# Shaping a nanobody interface with RraB

The target, ribonuclease E inhibitor RraB from Alphaproteobacteria: MSDETWDWAEQRRDTEFTYAELKKEAGIAPGTVITLDLQFLPAETDSDEEAFMKALSSFGYDVNRYEEDDTVEATVEGVPFTIEDIWVHEERTTKIALARGFAPDGWGFWDPNDDSDEDDADDE

The starting binder, a nanobody: QVQLVESGGGLVQAEGSLRLSCLVSGDIFFGRSMGWYRQAPGKQREFVARIGSYGYTKYADSVRGRFTISKDNSKKTLYLQMGSLQPEDTAVYYCRLYPRYDYWGQGTQVTVSS

In silico complex, binder last:
């Protein structure tokens, strides 16, 4: 799928709705710095996972692939929690994805106020 | 620290219905994509349904029209409403959370008798 046929207006509306819901759920102020996680799934039979992951990495994203469903995740730190700052990353990564047969599957973030830290290692 | 606990499985007759639940506890990750997978004896684990942070849903062809995935963020719970169940739907059903690290529940057994 190309970015010229993608319904950008629909994706933007979904991001705006999600932002409002997550602001309420997380109880954080706009502009709070978050680590943003964006997820993608193959959408074409000729999707090119290796090229997609390489392109994301070249833009500075930390890239992971999940076993068992071909999910690719792009992670970026230091994002102010605002619609515009999230959208910058969402638009960029979606263009990269569409060119390589992947489609966006949402985004999220780790609670920036949780310093309970999962540093507690289980016993060994 | 995130735990996923599935419930709602059991024995049901063909054409019956079940609703599976997955409670997320210790969850400090917001905007998550979540999904249901299943594994029948002697088969690989397979995708059933997924719901993204936007609320978009995706279903395996074998369950489309019969199963409905949903979530209730205030209860931190993922659901799978399963209708028109067939013996081929017999499997252990797992919920999955897609943050930076991959999380799975322990599974709940669904058995569909003819």
């Amino acid at each position: 799928m190309s970015d010229e046929t993608w319904d950008w207006a629909e994706q933007r509306r979904d991001t705006e709705f999600t932002y409002a819901e997550l602001k309420k759920e997380a109880g954080i102020a706009p502009g709070t710095v978050i680590t943003l996680d964006l997820q993608f799934l193959p959408a074409e039979t000729d999707s090119d996972e290796e090229a997609f992951m390489k392109a994301l990495s070249s833009f500075g994203y930390d890239v992971n692939r999940y076993e068992e469903d071909d999910t690719v995740e792009a992670t970026v730190e230091g994002v102010p929690f605002t619609i515009e700052d999230i959208w910058v990353h969402e638009e960029r990564t979606t263009k990269i994805a569409l060119a390589r047969g992947f489609a966006p599957d949402g985004w999220g973030f780790w609670d920036p106020n949780d310093d309970s830290d999962e540093d507690d290692a289980d016993d060994e | 620290q995130v735990q996923l606990v599935e419930s709602g499985g059991g024995l049901v007759q063909a054409e019956g219905s079940l609703r599976l639940s997955c409670l997320v506890s210790g969850d400090i990750f917001f905007g998550r994509s979540m999904g249901w997978y299943r594994q029948a004896p002697g088969k690989q684990r397979e995708f059933v349904a997924r719901i993204g942070s936007y609320g978009y849903t995706k279903y395996a062809d074998s369950v489309r029209g019969r199963f409905t995935i949903s979530k209730d963020n205030s209860k931190k719970t993922l659901y799978l409403q399963m209708g028109s169940l067939q013996p081929e739907d017999t499997a252990v059903y797992y919920c999955r959370l897609y943050p930076r690290y991959d999380y799975w529940g322990q599974g709940t057994q669904v058995t569909v008798s003819s």

The site combined strands, flanking helices and an acidic loop. The binder's CDR1 lay against target Phe109 and Trp110, CDR2 reached target Asp14 and Trp107, and CDR3 and the framework met the target loop around Asp69. Numbering is sequential along each chain.

All structures and binding outcomes were computed, not measured. Each mutant was compared with the parent sequence, meaning the best design up to that point.

## The CDR2 loop

In this binder, S53G and Y54A in CDR2, together with Y103Q in CDR3, greatly reduced predicted binding. Ser53 had hydrogen-bonded to the backbone of target Trp107. Tyr54 had rested against target Asp14, Gly106 and Trp107 and bonded to Glu90, whereas Tyr103 only grazed target Trp110. The mutant could not be placed reliably, and no single substitution could be blamed.

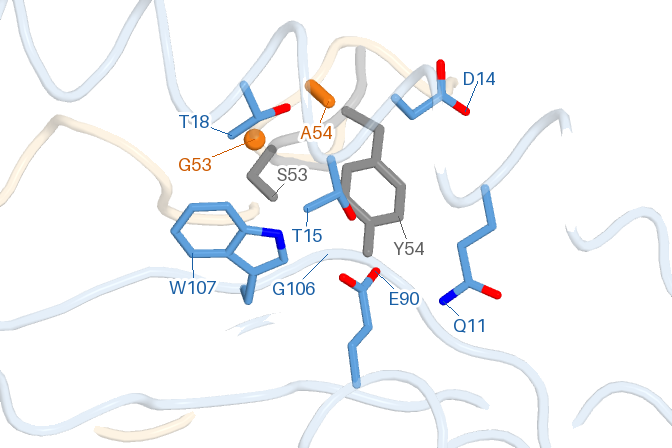
Y54A and S53G laid onto the parent's pose near target Asp14, Glu90 and Trp107, with old side chains gray, new ones orange and target residues blue. Here and below, any dashes link polar atoms that lie close in one sampled model; the text goes by what most predictions agree on, which may be fewer bonds.

The outcome of Y54L alone was a predicted loss of binding. The mutant's placement was uncertain, but leucine lacks both the flat ring and the hydroxyl of tyrosine, suggesting that this partly polar surface needed more than a hydrophobic side chain.

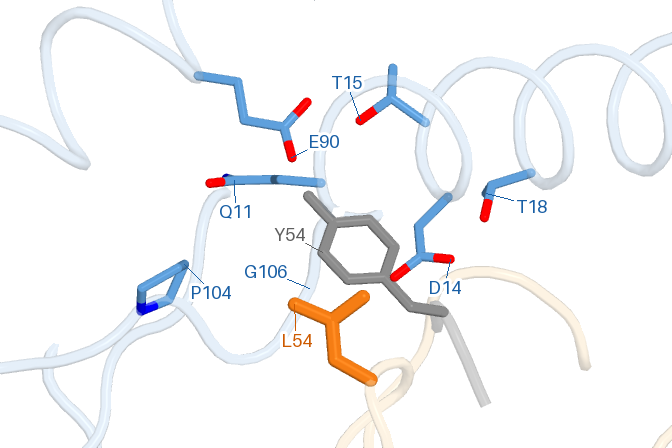
Y54L among target Asp14, Glu90 and Gly106.

When S53G alone was put into the binder, predicted affinity held. The hydrogen bond to target Trp107 gave way to one between the backbones of Gly53 and target Asp105, plausibly an even trade. The parent sequence kept serine.

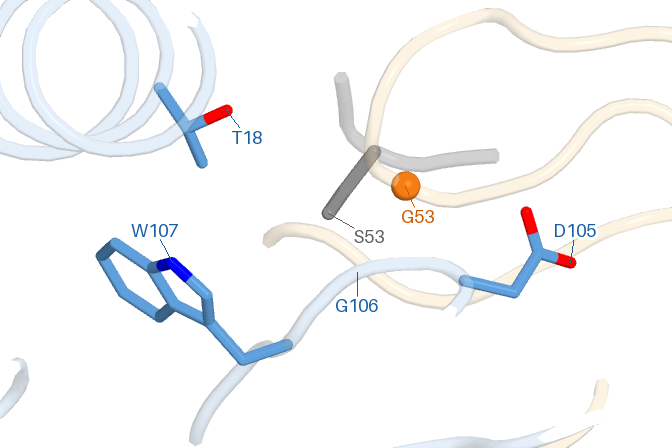
S53G beside target Asp105, Gly106 and Trp107.

## CDR1 and CDR3 along the target's strands

F29M in CDR1 reduced predicted binding. Phe29 had lain against target Asp37, Phe109 and Trp110, and the mutant had no dependable bound position. A flexible methionine may have been a poor replacement for a rigid ring beside two aromatic residues.

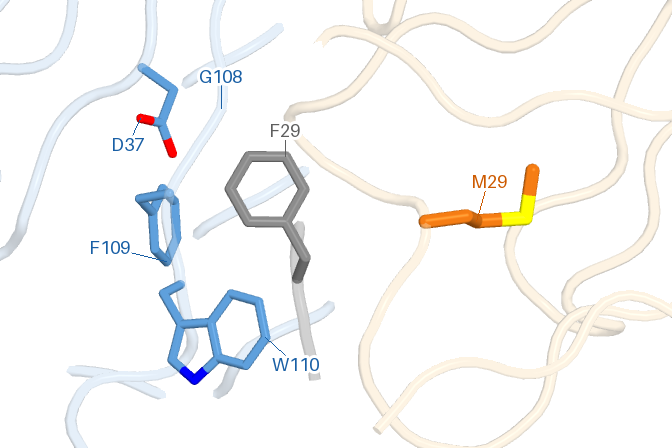
F29M laid onto the parent's pose beside target Asp37, Phe109 and Trp110.

The result of G31M, also in CDR1, was a loss of computed binding. Gly31 had only brushed target Leu22, Trp107 and Gly108. The new contacts were uncertain, but a side chain may have crowded this spot or restricted the loop's backbone.

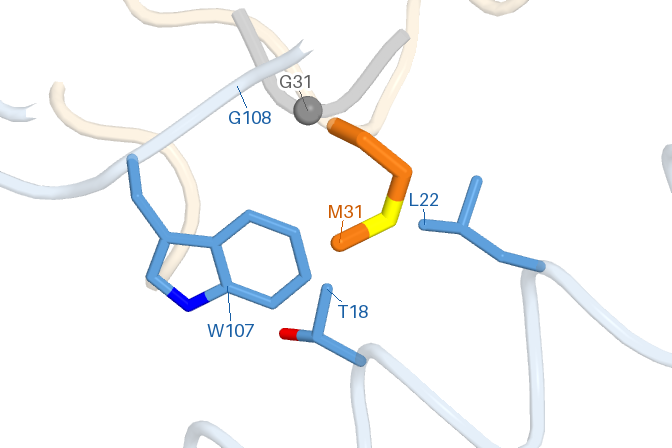
G31M near target Leu22, Trp107 and Gly108.

With D102M in CDR3, expected affinity fell. Asp102 had made only glancing contact with target Tyr66, and the mutant gave no trustworthy complex, so the contacts did not explain the loss.

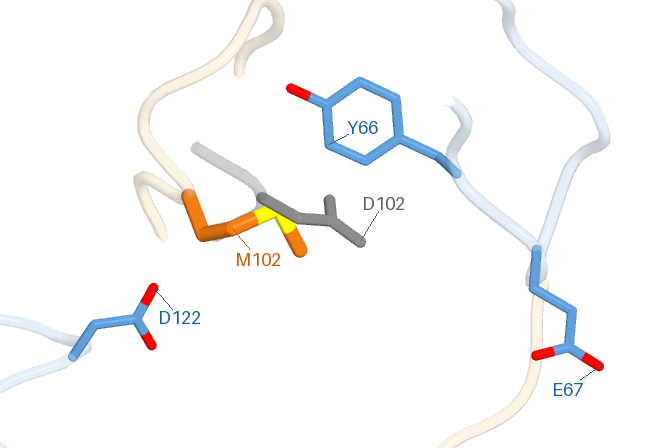
D102M near target Tyr66, Glu67 and Asp122.

Together, F30Y and R32A in CDR1 and P99F in CDR3 greatly boosted predicted binding. Tyr30 preserved the packing against target Glu25, Ala26 and Phe109 and the backbone hydrogen bond to Phe109. Neither Arg32 nor Ala32 made a lasting contact. Pro99 had offered a backbone hydrogen bond to target Tyr66, whereas Phe99 lay against target Asp37 and Trp110. This added packing was a plausible contributor, although the mutant did not separate the three effects. All three substitutions entered the parent sequence.

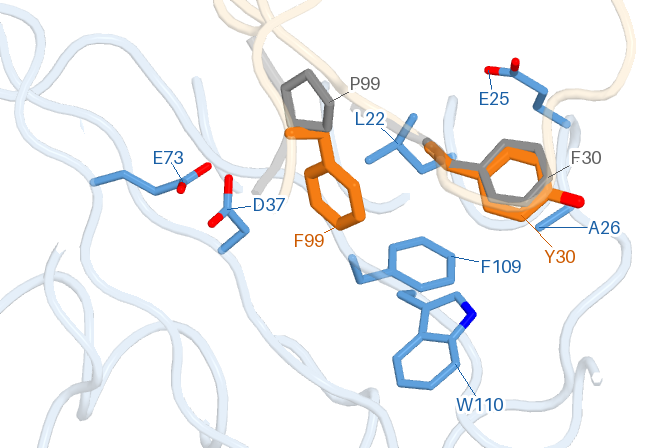
F30Y and P99F with target Glu25, Ala26, Asp37, Phe109 and Trp110.

The outcome of G31W was a large loss of predicted binding. The indole settled against target Leu22, but neighboring binder Tyr30 lost its packing with target Ala26 and its backbone bond to Phe109. As with methionine, bulk here seemed incompatible with a close-fitting CDR1.

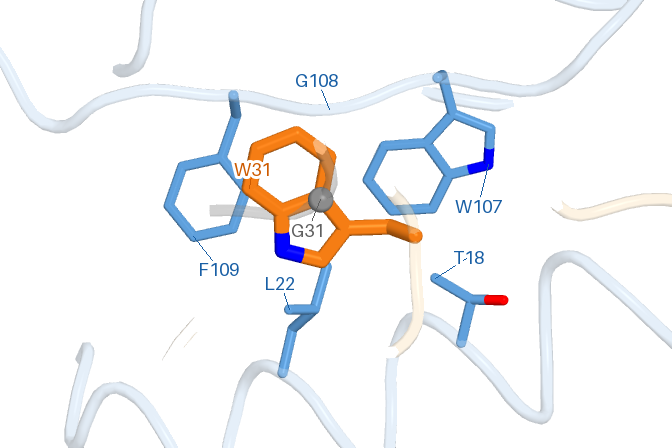
G31W beside target Leu22, Trp107 and Phe109.

When R100D was put into CDR3, modelled affinity fell. The residue's backbone hydrogen bond moved from target Glu73 to Tyr66. Charge offered a likelier explanation, since a positive side chain became negative beside an acidic surface.

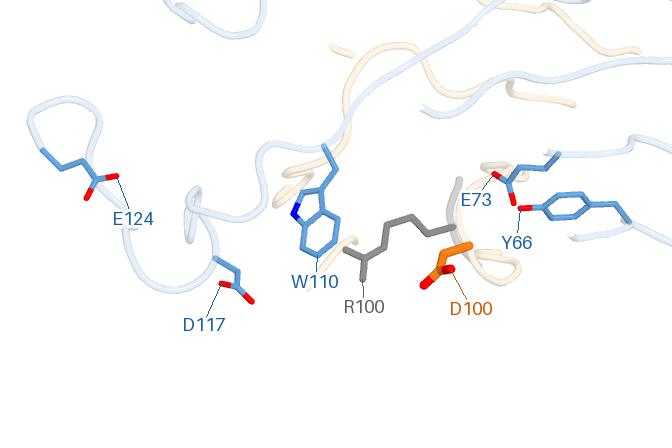
R100D near target Tyr66, Glu73 and Asp117.

## Tyrosines of the three loops

In this binder, Y54W sharply reduced predicted binding. Tryptophan kept most of the packing, but tyrosine's hydrogen bonds to target Thr15 and Glu90 were replaced by a bond to Thr18. Binder Tyr56 also lost its bond to target Asp14. Taken with Y54L, this suggested that the site suited tyrosine's particular size and hydroxyl.

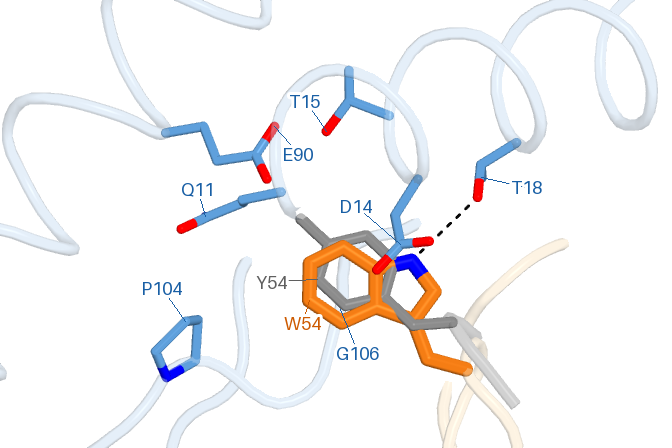
Y54W among target Asp14, Thr15, Thr18 and Glu90.

Y98W in CDR3 brought a large loss of computed binding. Tyr98 had packed against target Tyr66 and Asp69, hydrogen-bonding to Asp69 and, through its backbone, to target Gln39. Trp98 kept only the Tyr66 contact, and binder Tyr37 also lost its bond to Asp69. The larger ring probably disrupted the polar network around the acidic loop.

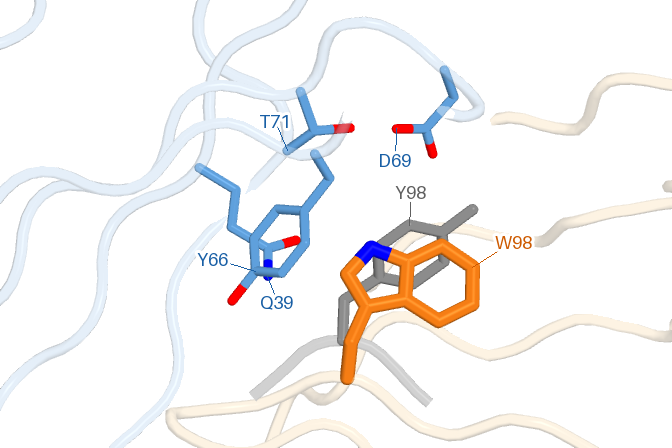
Y98W beside target Gln39, Tyr66 and Asp69.

When I28P and Y30P in CDR1 were combined with Y54G, predicted affinity fell steeply. Ile28 had leaned on target Trp110 and Asp114, and no reliable arrangement emerged for the mutant. Both tyrosine rings were gone, and proline can distort a loop and cannot donate a backbone hydrogen bond. Any of these changes might have contributed.

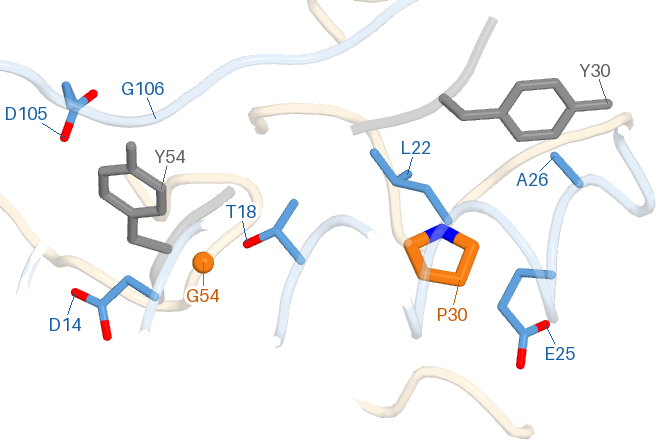
Y54G and Y30P with target Asp14, Glu25, Ala26 and Gly106.

## Around target residues Asp105 to Trp110

S53G, now made in the parent sequence carrying F30Y, R32A and P99F, boosted predicted binding. Again, a backbone bond to target Asp105 replaced the bond to Trp107. This time binder Tyr54 also gained contact with target Pro104 and exchanged its hydrogen bond to Thr15 for one to Gln11. Glycine may have let CDR2 settle differently, and its earlier neutral result suggested that the benefit depended on the surrounding sequence. S53G was carried forward.

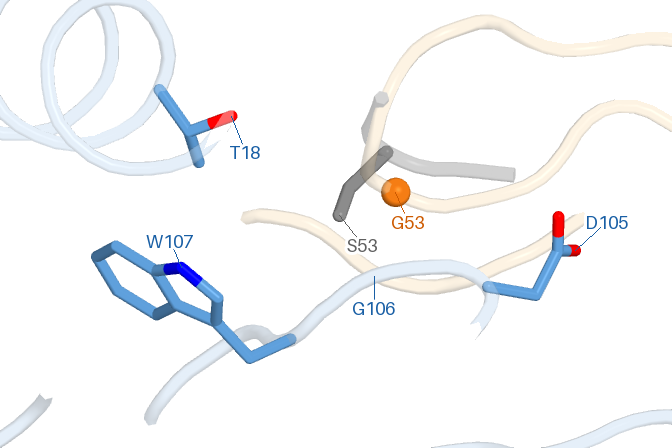
S53G with target Thr18, Asp105 and Trp107.

The outcome of F99S was a predicted loss of binding. Phe99 had covered target Asp37, Gly108, Phe109 and Trp110. Serine hydrogen-bonded to Asp37 instead, but the binder shifted and its Tyr30 lost hold of target Phe109. The ring therefore appeared to help seat CDR1 as well as CDR3.

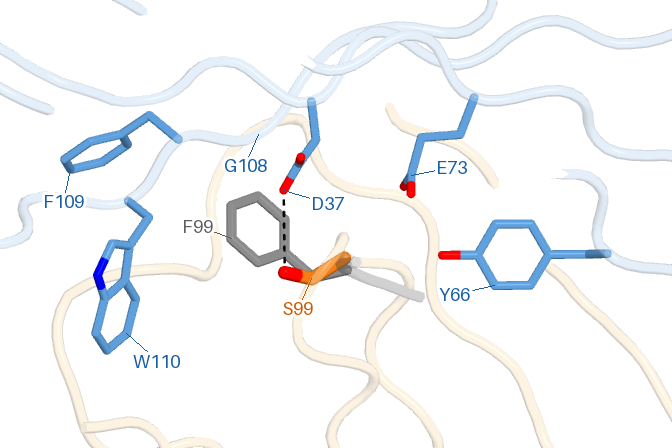
F99S beside target Asp37, Phe109 and Trp110.

With Y30R in the binder, computed affinity dropped sharply. Arginine merely skimmed target Leu22, Trp107 and Gly108, giving up the packing against Glu25, Ala26 and Phe109 and the backbone bond to Phe109. Even on an acidic target, positive charge apparently could not replace a ring here.

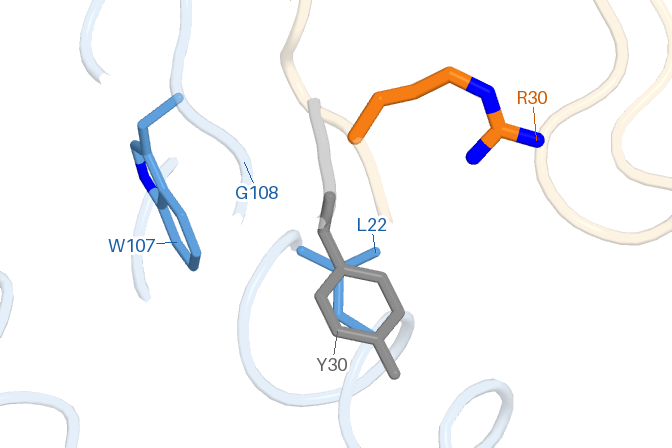
Y30R near target Leu22, Trp107 and Gly108, with the parent laid onto the mutant's pose.

Combining I28P, Y54G and F99S greatly reduced predicted binding. The mutant could not be positioned with confidence. In the parent sequence, Ile28 and Phe99 had both contacted target Trp110, while Tyr54 bonded to target Gln11 and Glu90. F99S had been unfavorable alone, but each substitution's share of this larger loss was unresolved.

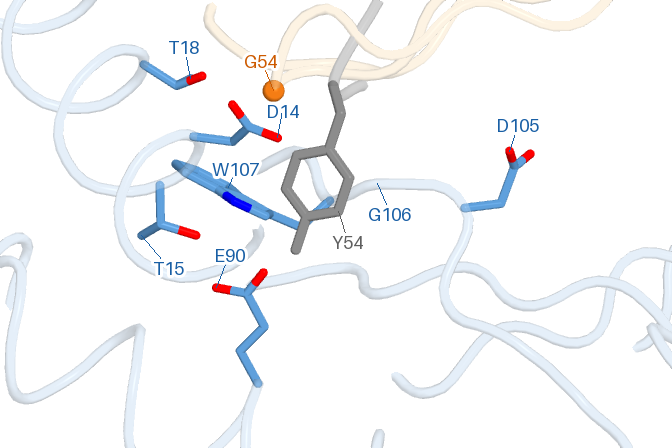
Y54G among target Asp14, Glu90 and Trp107.

The result of I28W was a gain in predicted binding. Ile28 had packed against target Trp110, Asp114 and Ser116 and made a backbone bond to Asp111, yet Trp28 only grazed target Phe109 and Trp110. New packing appeared elsewhere, as binder Asp27, Phe99 and Arg100 met target Trp110, Thr35 and Glu77, respectively. Tryptophan's own contacts did not explain the gain, which may have been indirect. The substitution was kept.

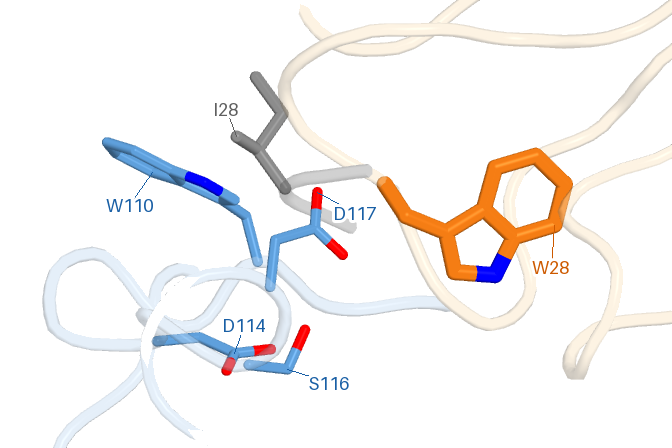
I28W near target Trp110, Asp114 and Ser116.

## The whole interface

The best design carried I28W, F30Y, R32A, S53G and P99F. Its interface was modelled with confidence, and its predicted binding was far better than that of the starting nanobody.

Its sequence: QVQLVESGGGLVQAEGSLRLSCLVSGDWFYGASMGWYRQAPGKQREFVARIGGYGYTKYADSVRGRFTISKDNSKKTLYLQMGSLQPEDTAVYYCRLYFRYDYWGQGTQVTVSS

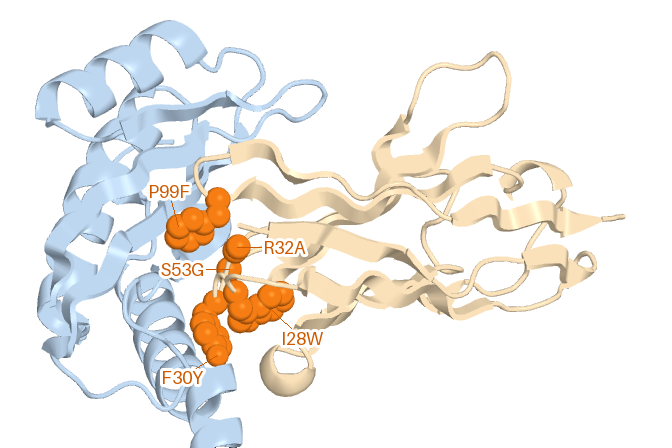
The final complex, with the target pale blue, the binder pale orange and the side chains that differ from the start as orange spheres.

The predictions favored a binder with well-fitted rings in all three loops. Phe29 and Phe99 suited the surface around target Trp110, while tyrosine or phenylalanine at binder position 30 bridged target Ala26 and Phe109. Binder positions 54 and 98 favored tyrosine, which combined packing with hydrogen bonds to target Glu90 and Asp69, respectively.

Around these rings, the preferred binder had glycine at 31, tryptophan at 28, aspartate at 102 and, in the later sequence, glycine at 53. Its arginines complemented the acidic surface, with Arg45 paired with target Glu68, Arg50 with Asp105, and Arg100 with Asp62 and Glu77, although only Arg100 was tested.

The predictions disfavored bulk at binder position 31, tryptophan at 54 or 98, negative charge at 100, and nonaromatic replacements at 29, 30, 54 or 99. Prolines in CDR1 also fared poorly, but were tried only alongside other substitutions.